# Antibody Fv design against a clostridial CopG domain protein

The target is a ribbon-helix-helix protein CopG domain-containing protein from Clostridia.

Target sequence: MDNKFIIKPKKKYGESSVVSARLPNELIQELDRVASKTGRTRNELIMMCIEFSLENVQIVGANDDE

Starting heavy (HC) and light (LC) chains, each numbered sequentially: VH: EVQLVESGGGLVQPGGSLRLSCAASGYTETLYRTNWVRQAPGKGLEWVGDIGKHMGIENYNQNFKDRFTISRDKSKNTAYLQMNSLRAEDTAVYYCARAVRLGNSPLTIVYWGQGTLVTVSS VL: DIQMTQSPSSLSASVGDRVTITCRASESNINNINNYLNWFQQKPGKAPKLLIYSASRLRSGVPSRFSGSGSGTDFTLTISSLQPEDFATYYCHQRYFNSSAFGQGTKVEIK

The predicted pose of the binder on its target:
Amino acid sequence: MDNKFIIKPKKKYGESSVVSARLPNELIQELDRVASKTGRTRNELIMMCIEFSLENVQIVGANDDE
Amino acid sequence: EVQLVESGGGLVQPGGSLRLSCAASGYTETLYRTNWVRQAPGKGLEWVGDIGKHMGIENYNQNFKDRFTISRDKSKNTAYLQMNSLRAEDTAVYYCARAVRLGNSPLTIVYWGQGTLVTVSS
Amino acid sequence: DIQMTQSPSSLSASVGDRVTITCRASESNINNINNYLNWFQQKPGKAPKLLIYSASRLRSGVPSRFSGSGSGTDFTLTISSLQPEDFATYYCHQRYFNSSAFGQGTKVEIK
Repeated sequence: MDNKFIIKPKKKYGESSVVSARLPNELIQELDRVASKTGRTRNELIMMCIEFSLENVQIVGANDDE
Repeated sequence: EVQLVESGGGLVQPGGSLRLSCAASGYTETLYRTNWVRQAPGKGLEWVGDIGKHMGIENYNQNFKDRFTISRDKSKNTAYLQMNSLRAEDTAVYYCARAVRLGNSPLTIVYWGQGTLVTVSS
Repeated sequence: DIQMTQSPSSLSASVGDRVTITCRASESNINNINNYLNWFQQKPGKAPKLLIYSASRLRSGVPSRFSGSGSGTDFTLTISSLQPEDFATYYCHQRYFNSSAFGQGTKVEIK
């Protein structure tokens, strides 16, 4: 009865996808500099940049009513 | 109709741990980044940290980054604040606060819970 | 590490007075979107309430006597004609790329 094989759930790899983008080398160097100073990986920093930008986006001509 | 409810506060000895919860209900699809904000008795608001809606990436006030951990369970619309190595100065009301988009503007904190009191006795 | 400093820390004023509260950020990052300054009102025993967002946008349902202005590191909340219900503590708040900060608060007392 107590011989169950129990595995705790882990975040599924399939909840994300790989997207590729070509970046200028100078931008990559800046990403790596900031990543090093903050203790984050390059990929985490890229995700932070994208999320922050989308959270703060304003779309020209969009409805401004609350 | 959106409601945020904090829970998990209470009395704890110095050096102890507590986990706070912030459950969201109502039209939760409009809710974005979750913030934890505390307020010591008679003092001002202090930002503890936050966690993003989509990627679950955490940011912390430097004063707490070694002792506090923010997490969330997306399926339960619940965020957590794990507090370890608690000190008397951590005594405060802890709020969760969530951002929404007001019109064509950046995400803004609008919804707050009632707060949950954490008392760390010395 | 970002600090928001409000001035004054407290004030007393009469009904009808014009009240001005200032908020100064300790830094402005040219590579960062850091001009999204918010103002909150908090009454004793209550959670904060949003008054102003994006430095100057009035939250729906907030009386028009409240206004906000400023950019960069210096911001102002103005109450054009103080009312008895405006007794509260006011906080500025700003979000940065990987952090957020509240001012220390300004307590407004009505004479």

All structures and changes in binding described here are computed predictions, not measurements.

## Round 1: LC Y36F/R95K

Set against the parent sequence, LC Y36F/R95K is indistinguishable in predicted binding. LC Phe36 packs against target Phe52 and Asn56, where tyrosine only grazed Asn56. LC Lys95 loses the arginine's packing on target Phe52 and its salt bridge to Glu55. Gain and loss may cancel, and neither edit is kept.

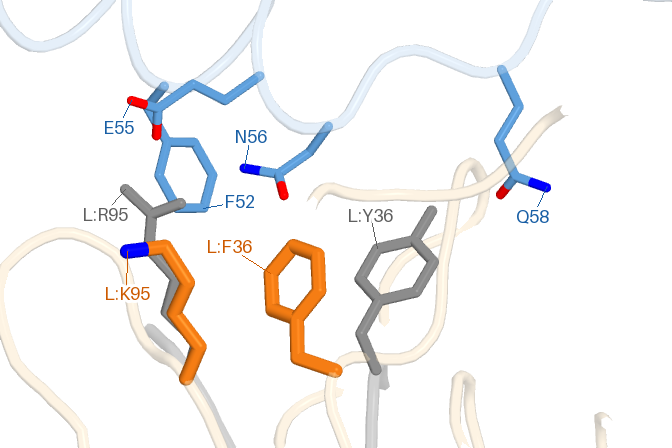
LC R95K and Y36F near target Phe52, Glu55, Asn56 and Gln58, with old side chains gray, new ones orange and target residues blue. Only one of the repeated predictions is pictured each time, with dashes for its possible hydrogen bonds; the text goes by what most predictions agree on, which may be fewer bonds.

## Round 2: HC N104Y, LC R59N

The model says HC N104Y with LC R59N greatly weakens the interface. In the parent sequence, HC Asn104 in CDR-H3 hydrogen-bonds to target Gln58, Ile59 and Asp64, while LC Arg59 forms a salt bridge with target Glu66. The variant cannot be placed reliably, so added bulk and lost charge are only possible causes. Both edits are dropped.

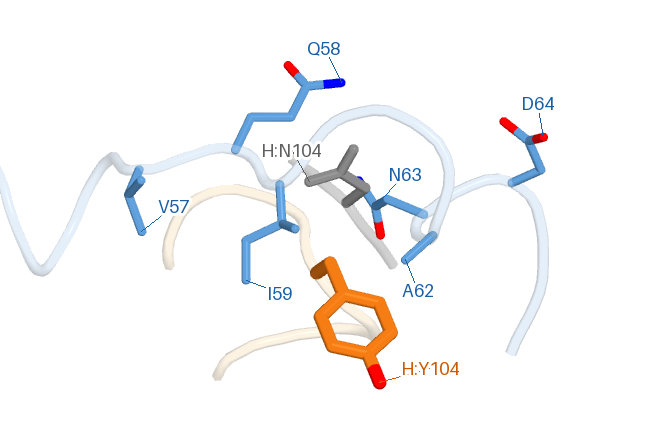
HC N104Y beside target Val57 to Ile59 and Ala62 to Asp64.

## Round 3: LC I33T/S60A

With LC I33T/S60A, binding holds steady, per the model. LC Ile33 only brushes target Asn56, and threonine makes no lasting contact. LC Ala60 keeps the backbone hydrogen bond to target Glu66, suggesting that the serine hydroxyl is dispensable. The parent sequence stays.

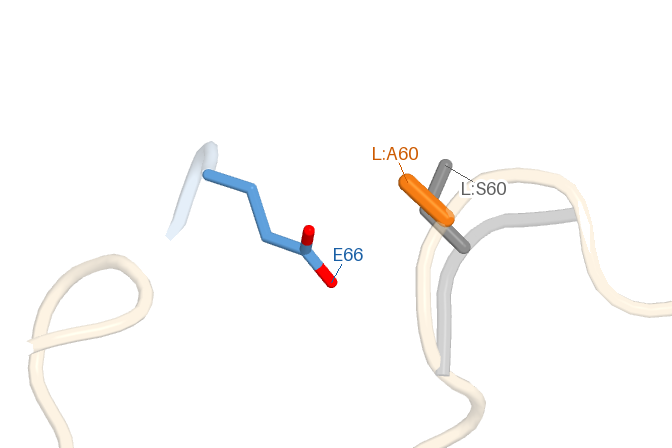
LC S60A beside target Glu66.

## Round 4: HC N104D, LC Y53F

The affinity of the HC N104D, LC Y53F variant is predicted to sink below that of the parent sequence. Aspartate brings a negative charge to a position near target Asp64, and phenylalanine lacks the hydroxyl that LC Tyr53 offers to target Glu66. Either could hurt, but no trustworthy pose emerges to show how. Neither edit is kept.

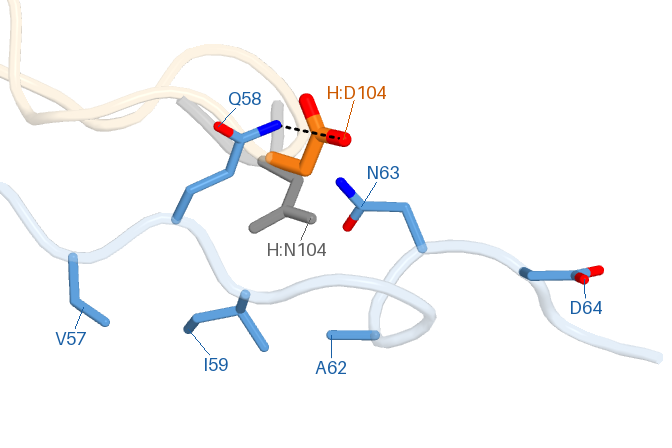
HC N104D beside target Val57 to Ile59 and Ala62 to Asp64.

## Round 5: HC I57M/P106A

In predicted binding, HC I57M/P106A improves on the parent sequence. In CDR-H2, HC Met57 trades the isoleucine's contact with target Met47 for Glu51 and Phe52, while keeping Met48. HC Ala106 gives up packing on target Gln58, stays against Asn56 and gains a backbone hydrogen bond with Val57, plausibly because alanine has the amide hydrogen that proline lacks.

Nearby, HC Lys53 and His54 gain contacts with target Glu51, while HC Arg33 loses its salt bridge to that residue and HC Glu58 and Asn59 release target Arg40. The edits cannot be credited separately, and both enter the parent sequence.

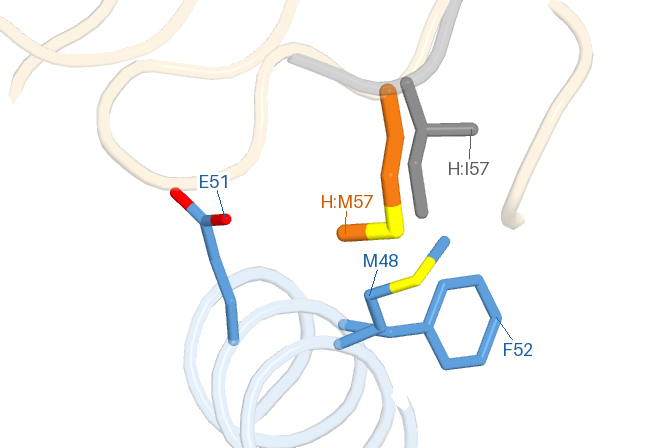
HC I57M near target Met48, Glu51 and Phe52, with the old binder laid onto the new pose.

## Round 6: LC F97Y

LC F97Y matches the parent sequence in modelled binding. Either ring at this CDR-L3 position packs against target Phe52 and Asn56, and the added hydroxyl finds no new partner. LC Phe97 stays.

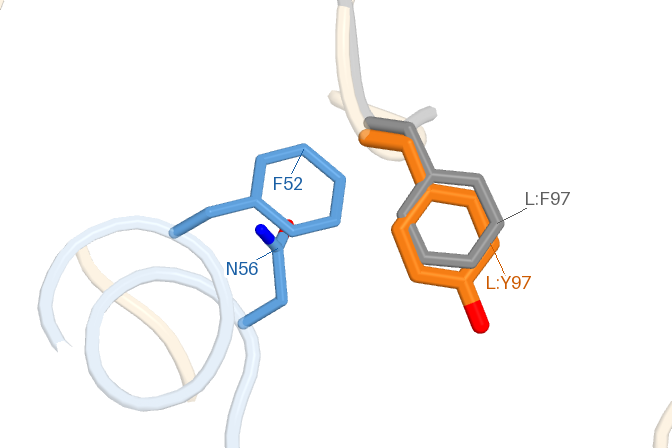
LC F97Y beside target Phe52 and Asn56.

## Round 7: LC I33M/S60N

The model says LC I33M/S60N leaves binding about as it was. LC Met33 loses the contact that isoleucine now makes with target Val60. LC Asn60 adds packing and another hydrogen bond to target Glu66, and LC Asn35 engages target Gln58. These extra contacts bring no net benefit, so the edits are set aside.

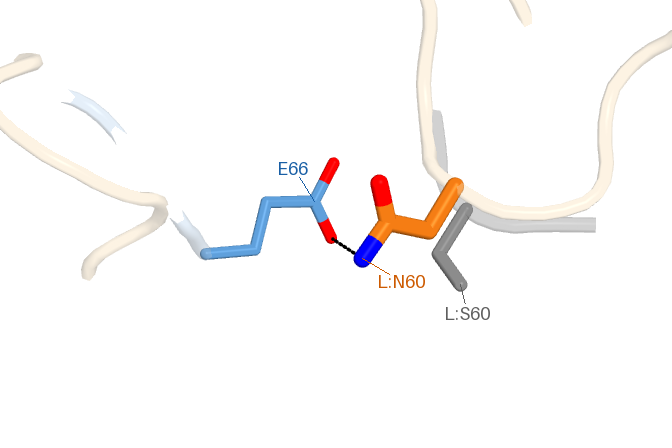
LC S60N beside target Glu66.

## Round 8: LC Y53R

With LC Y53R, binding rises, per the model. Tyrosine at this framework position packs against and hydrogen-bonds to target Glu66. Arginine keeps the packing, forms salt bridges with both Asp64 and Glu66, and hydrogen-bonds to the Asp64 backbone. A long, positive side chain appears well suited to the target's acidic tail. As a lone edit it earns the credit, and it joins the parent sequence.

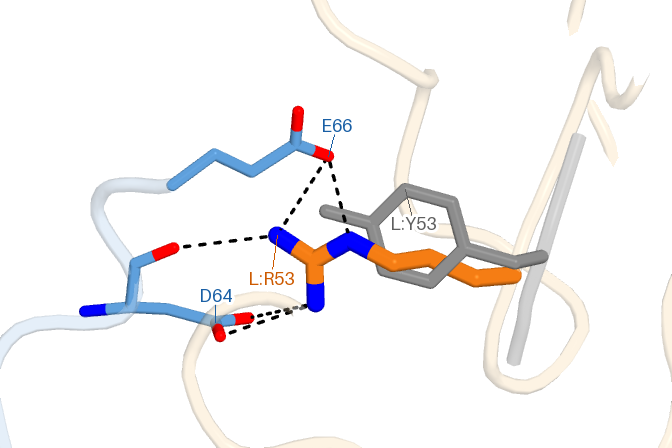
LC Y53R beside target Asp64 and Glu66.

## Round 9: HC H54N/N104H

The modelled affinity of HC H54N/N104H probably falls below that of the parent sequence. HC Asn54 adds a hydrogen bond to target Glu51, though HC Lys53 loses its own. HC His104 keeps the backbone bonds to target Ile59 and Asp64, but packs on Ala62 instead of Asp64, and its other hydrogen bond moves from Ala62 to Asn63. LC Asn35 and Tyr36 also lose contacts. No single cause stands out, and both edits are dropped.

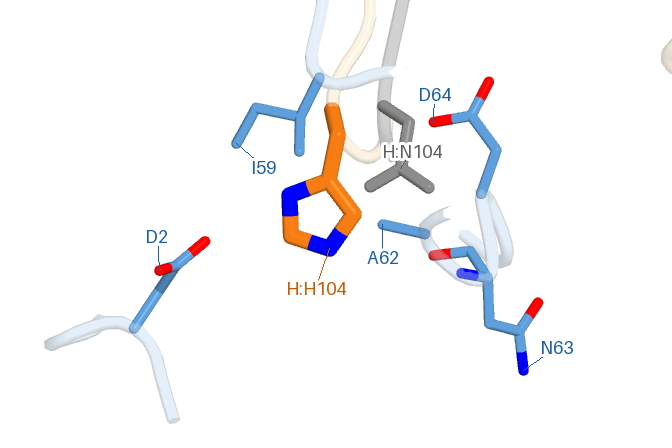
HC N104H near target Asp2, Ile59 and Ala62 to Asp64, with the old binder laid onto the new pose.

## Round 10: HC T34D, LC N34G/N98F

For predicted binding, HC T34D with LC N34G/N98F is a step up from the parent sequence. HC position 34 makes no stable target contact before or after, and LC Gly34 gives up only a faint touch on target Gln58. LC Phe98 packs against target Phe52, where asparagine had no steady partner.

HC Leu31 also settles against target Leu54 and Glu55, and LC Asn35 gains a hydrogen bond to target Gln58. The new aromatic contact is a plausible contributor, but indirect effects could matter too. All three edits enter the parent sequence.

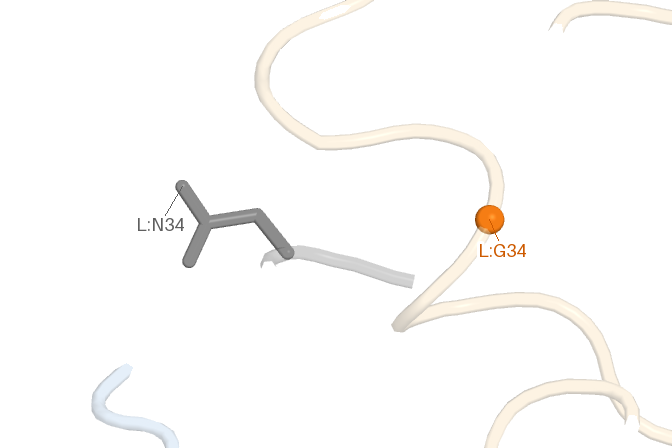
LC N34G, with the old binder laid onto the new pose and no target residue close enough to draw.

## Round 11: HC L107S

Compared with the parent sequence, HC L107S is far inferior in predicted binding. Serine keeps the leucine's backbone bond and packing with target Glu55, and adds a backbone bond to Asn56. Farther away, HC His54 loses target Glu51 and HC Met55 loses target Met48, while the Arg40 hydrogen bonds and Glu51 salt bridge lost in round 5 return. Local contacts do not explain the drop; leucine's hydrophobic bulk may support the overall binding arrangement. HC Leu107 stays.

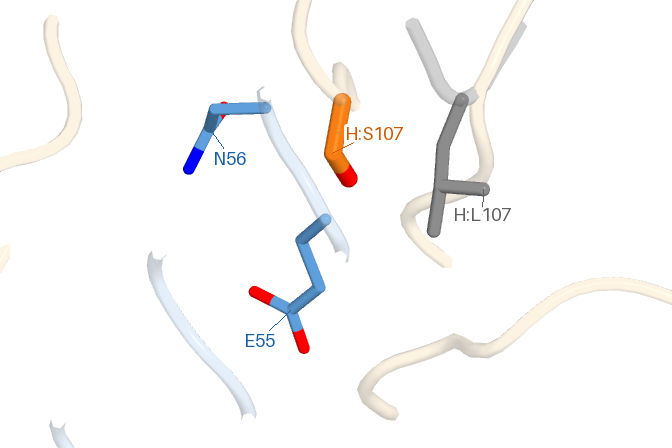
HC L107S beside target Glu55 and Asn56.

## Round 12: HC H54M/M55F

The model says HC H54M/M55F weakens the interface sharply. HC Met54 reproduces the histidine's contacts with target Glu51. HC Phe55 still packs against target Met47 and Met48, but loses the methionine's packing and backbone bond with Glu51. A rigid ring may fit this helix face poorly, although HC Met54 could share the blame. A regained salt bridge from LC Arg95 to target Glu55 does not compensate, and both edits are dropped.

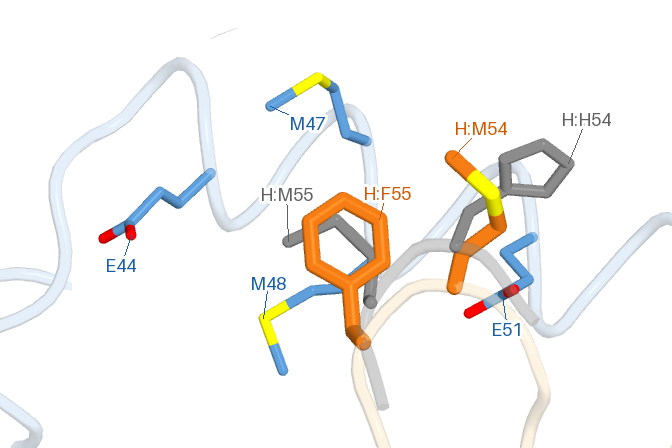
HC M55F and H54M near target Glu44, Met47, Met48 and Glu51.

## Round 13: HC G52H, LC N35E

With HC G52H and LC N35E, binding drops steeply, per the model. HC Gly52 lies at the edge of contact with target Glu51 and Glu55, whereas histidine packs against and hydrogen-bonds to Glu55. LC Glu35 keeps the asparagine's packing on target Gln58 but loses its hydrogen bond. The contacts hardly account for so large a fall; crowding in CDR-H2 or negative charge near an acidic target might. Neither edit is kept.

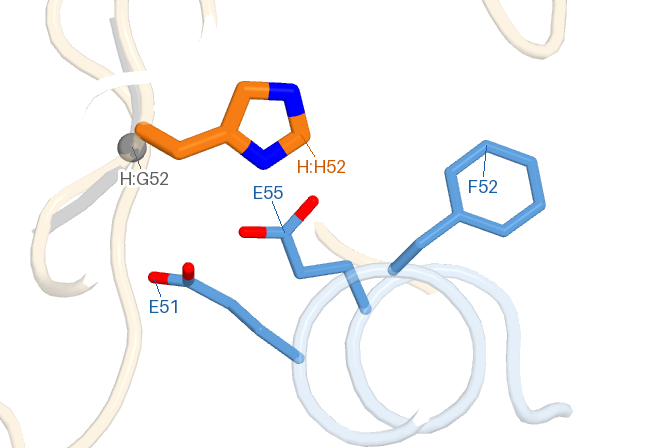
HC G52H beside target Glu51, Phe52 and Glu55.

## Round 14: LC N35Q

The predicted affinity of LC N35Q stays about level with that of the parent sequence. Glutamine also packs against target Gln58 without the hydrogen bond, so losing that bond is unlikely to explain round 13. LC Asn35 stays.

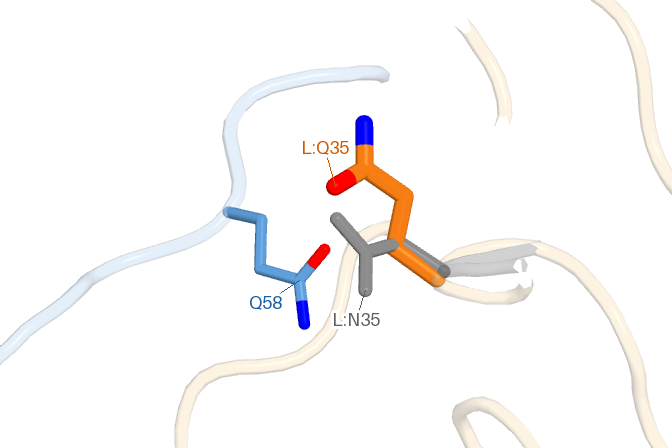
LC N35Q beside target Gln58.

## Round 15: HC G103Q/L107E

In predicted binding, HC G103Q/L107E is a large step backward from the parent sequence. HC Gly103 skims target Asp64 to Glu66, and HC Leu107 rests against target Glu55. The variant's pose is too uncertain to interpret. Glutamine may strain the loop, while glutamate replaces hydrophobic bulk with a charge likely to repel Glu55. Both edits are dropped.

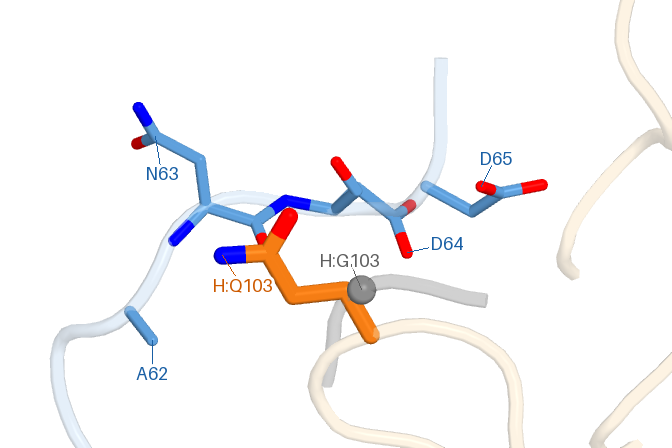
HC G103Q near target Ala62 to Asp65.

## Final design

The best design comes from round 10 and carries HC T34D/I57M/P106A and LC N34G/Y53R/N98F. Its predicted binding is far better than that of the starting design, with moderate confidence in the interface.

Final sequence: VH: EVQLVESGGGLVQPGGSLRLSCAASGYTETLYRDNWVRQAPGKGLEWVGDIGKHMGMENYNQNFKDRFTISRDKSKNTAYLQMNSLRAEDTAVYYCARAVRLGNSALTIVYWGQGTLVTVSS VL: DIQMTQSPSSLSASVGDRVTITCRASESNINNIGNYLNWFQQKPGKAPKLLIRSASRLRSGVPSRFSGSGSGTDFTLTISSLQPEDFATYYCHQRYFFSSAFGQGTKVEIK

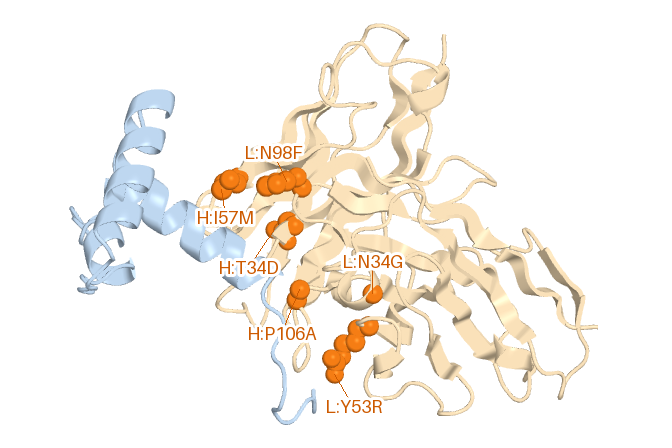
The whole final complex, with the target pale blue, the binder pale orange and side chains that differ from the start as orange spheres.

## What the predictions favor

At the target's acidic tail, the predictions favor positive side chains: LC Arg53, Arg57 and Arg59 pair with target Asp64 and Glu66. Along the target's helical surface, they favor flexible HC Met55 and Met57 against the Met47 and Met48 patch, aromatic LC Phe97 and Phe98 against Phe52, and HC Arg33 opposite Glu55.

Backbone hydrogen bonds link these regions, from HC Lys53 to Met55 onto target Glu51, and from HC Arg101, Asn104 and Leu107 onto the target stretch from Leu54 to Asp64. LC positions 33 and 60 tolerate the replacements tried, as do LC 35 with glutamine and LC 97 with tyrosine.

The clearest thing to avoid is a small polar residue in place of HC Leu107. Replacing HC Asn104, His54, Met55, Gly52 or Gly103, or adding acidic side chains facing the target, also looks unfavorable in the predictions, though each is tested only alongside another edit.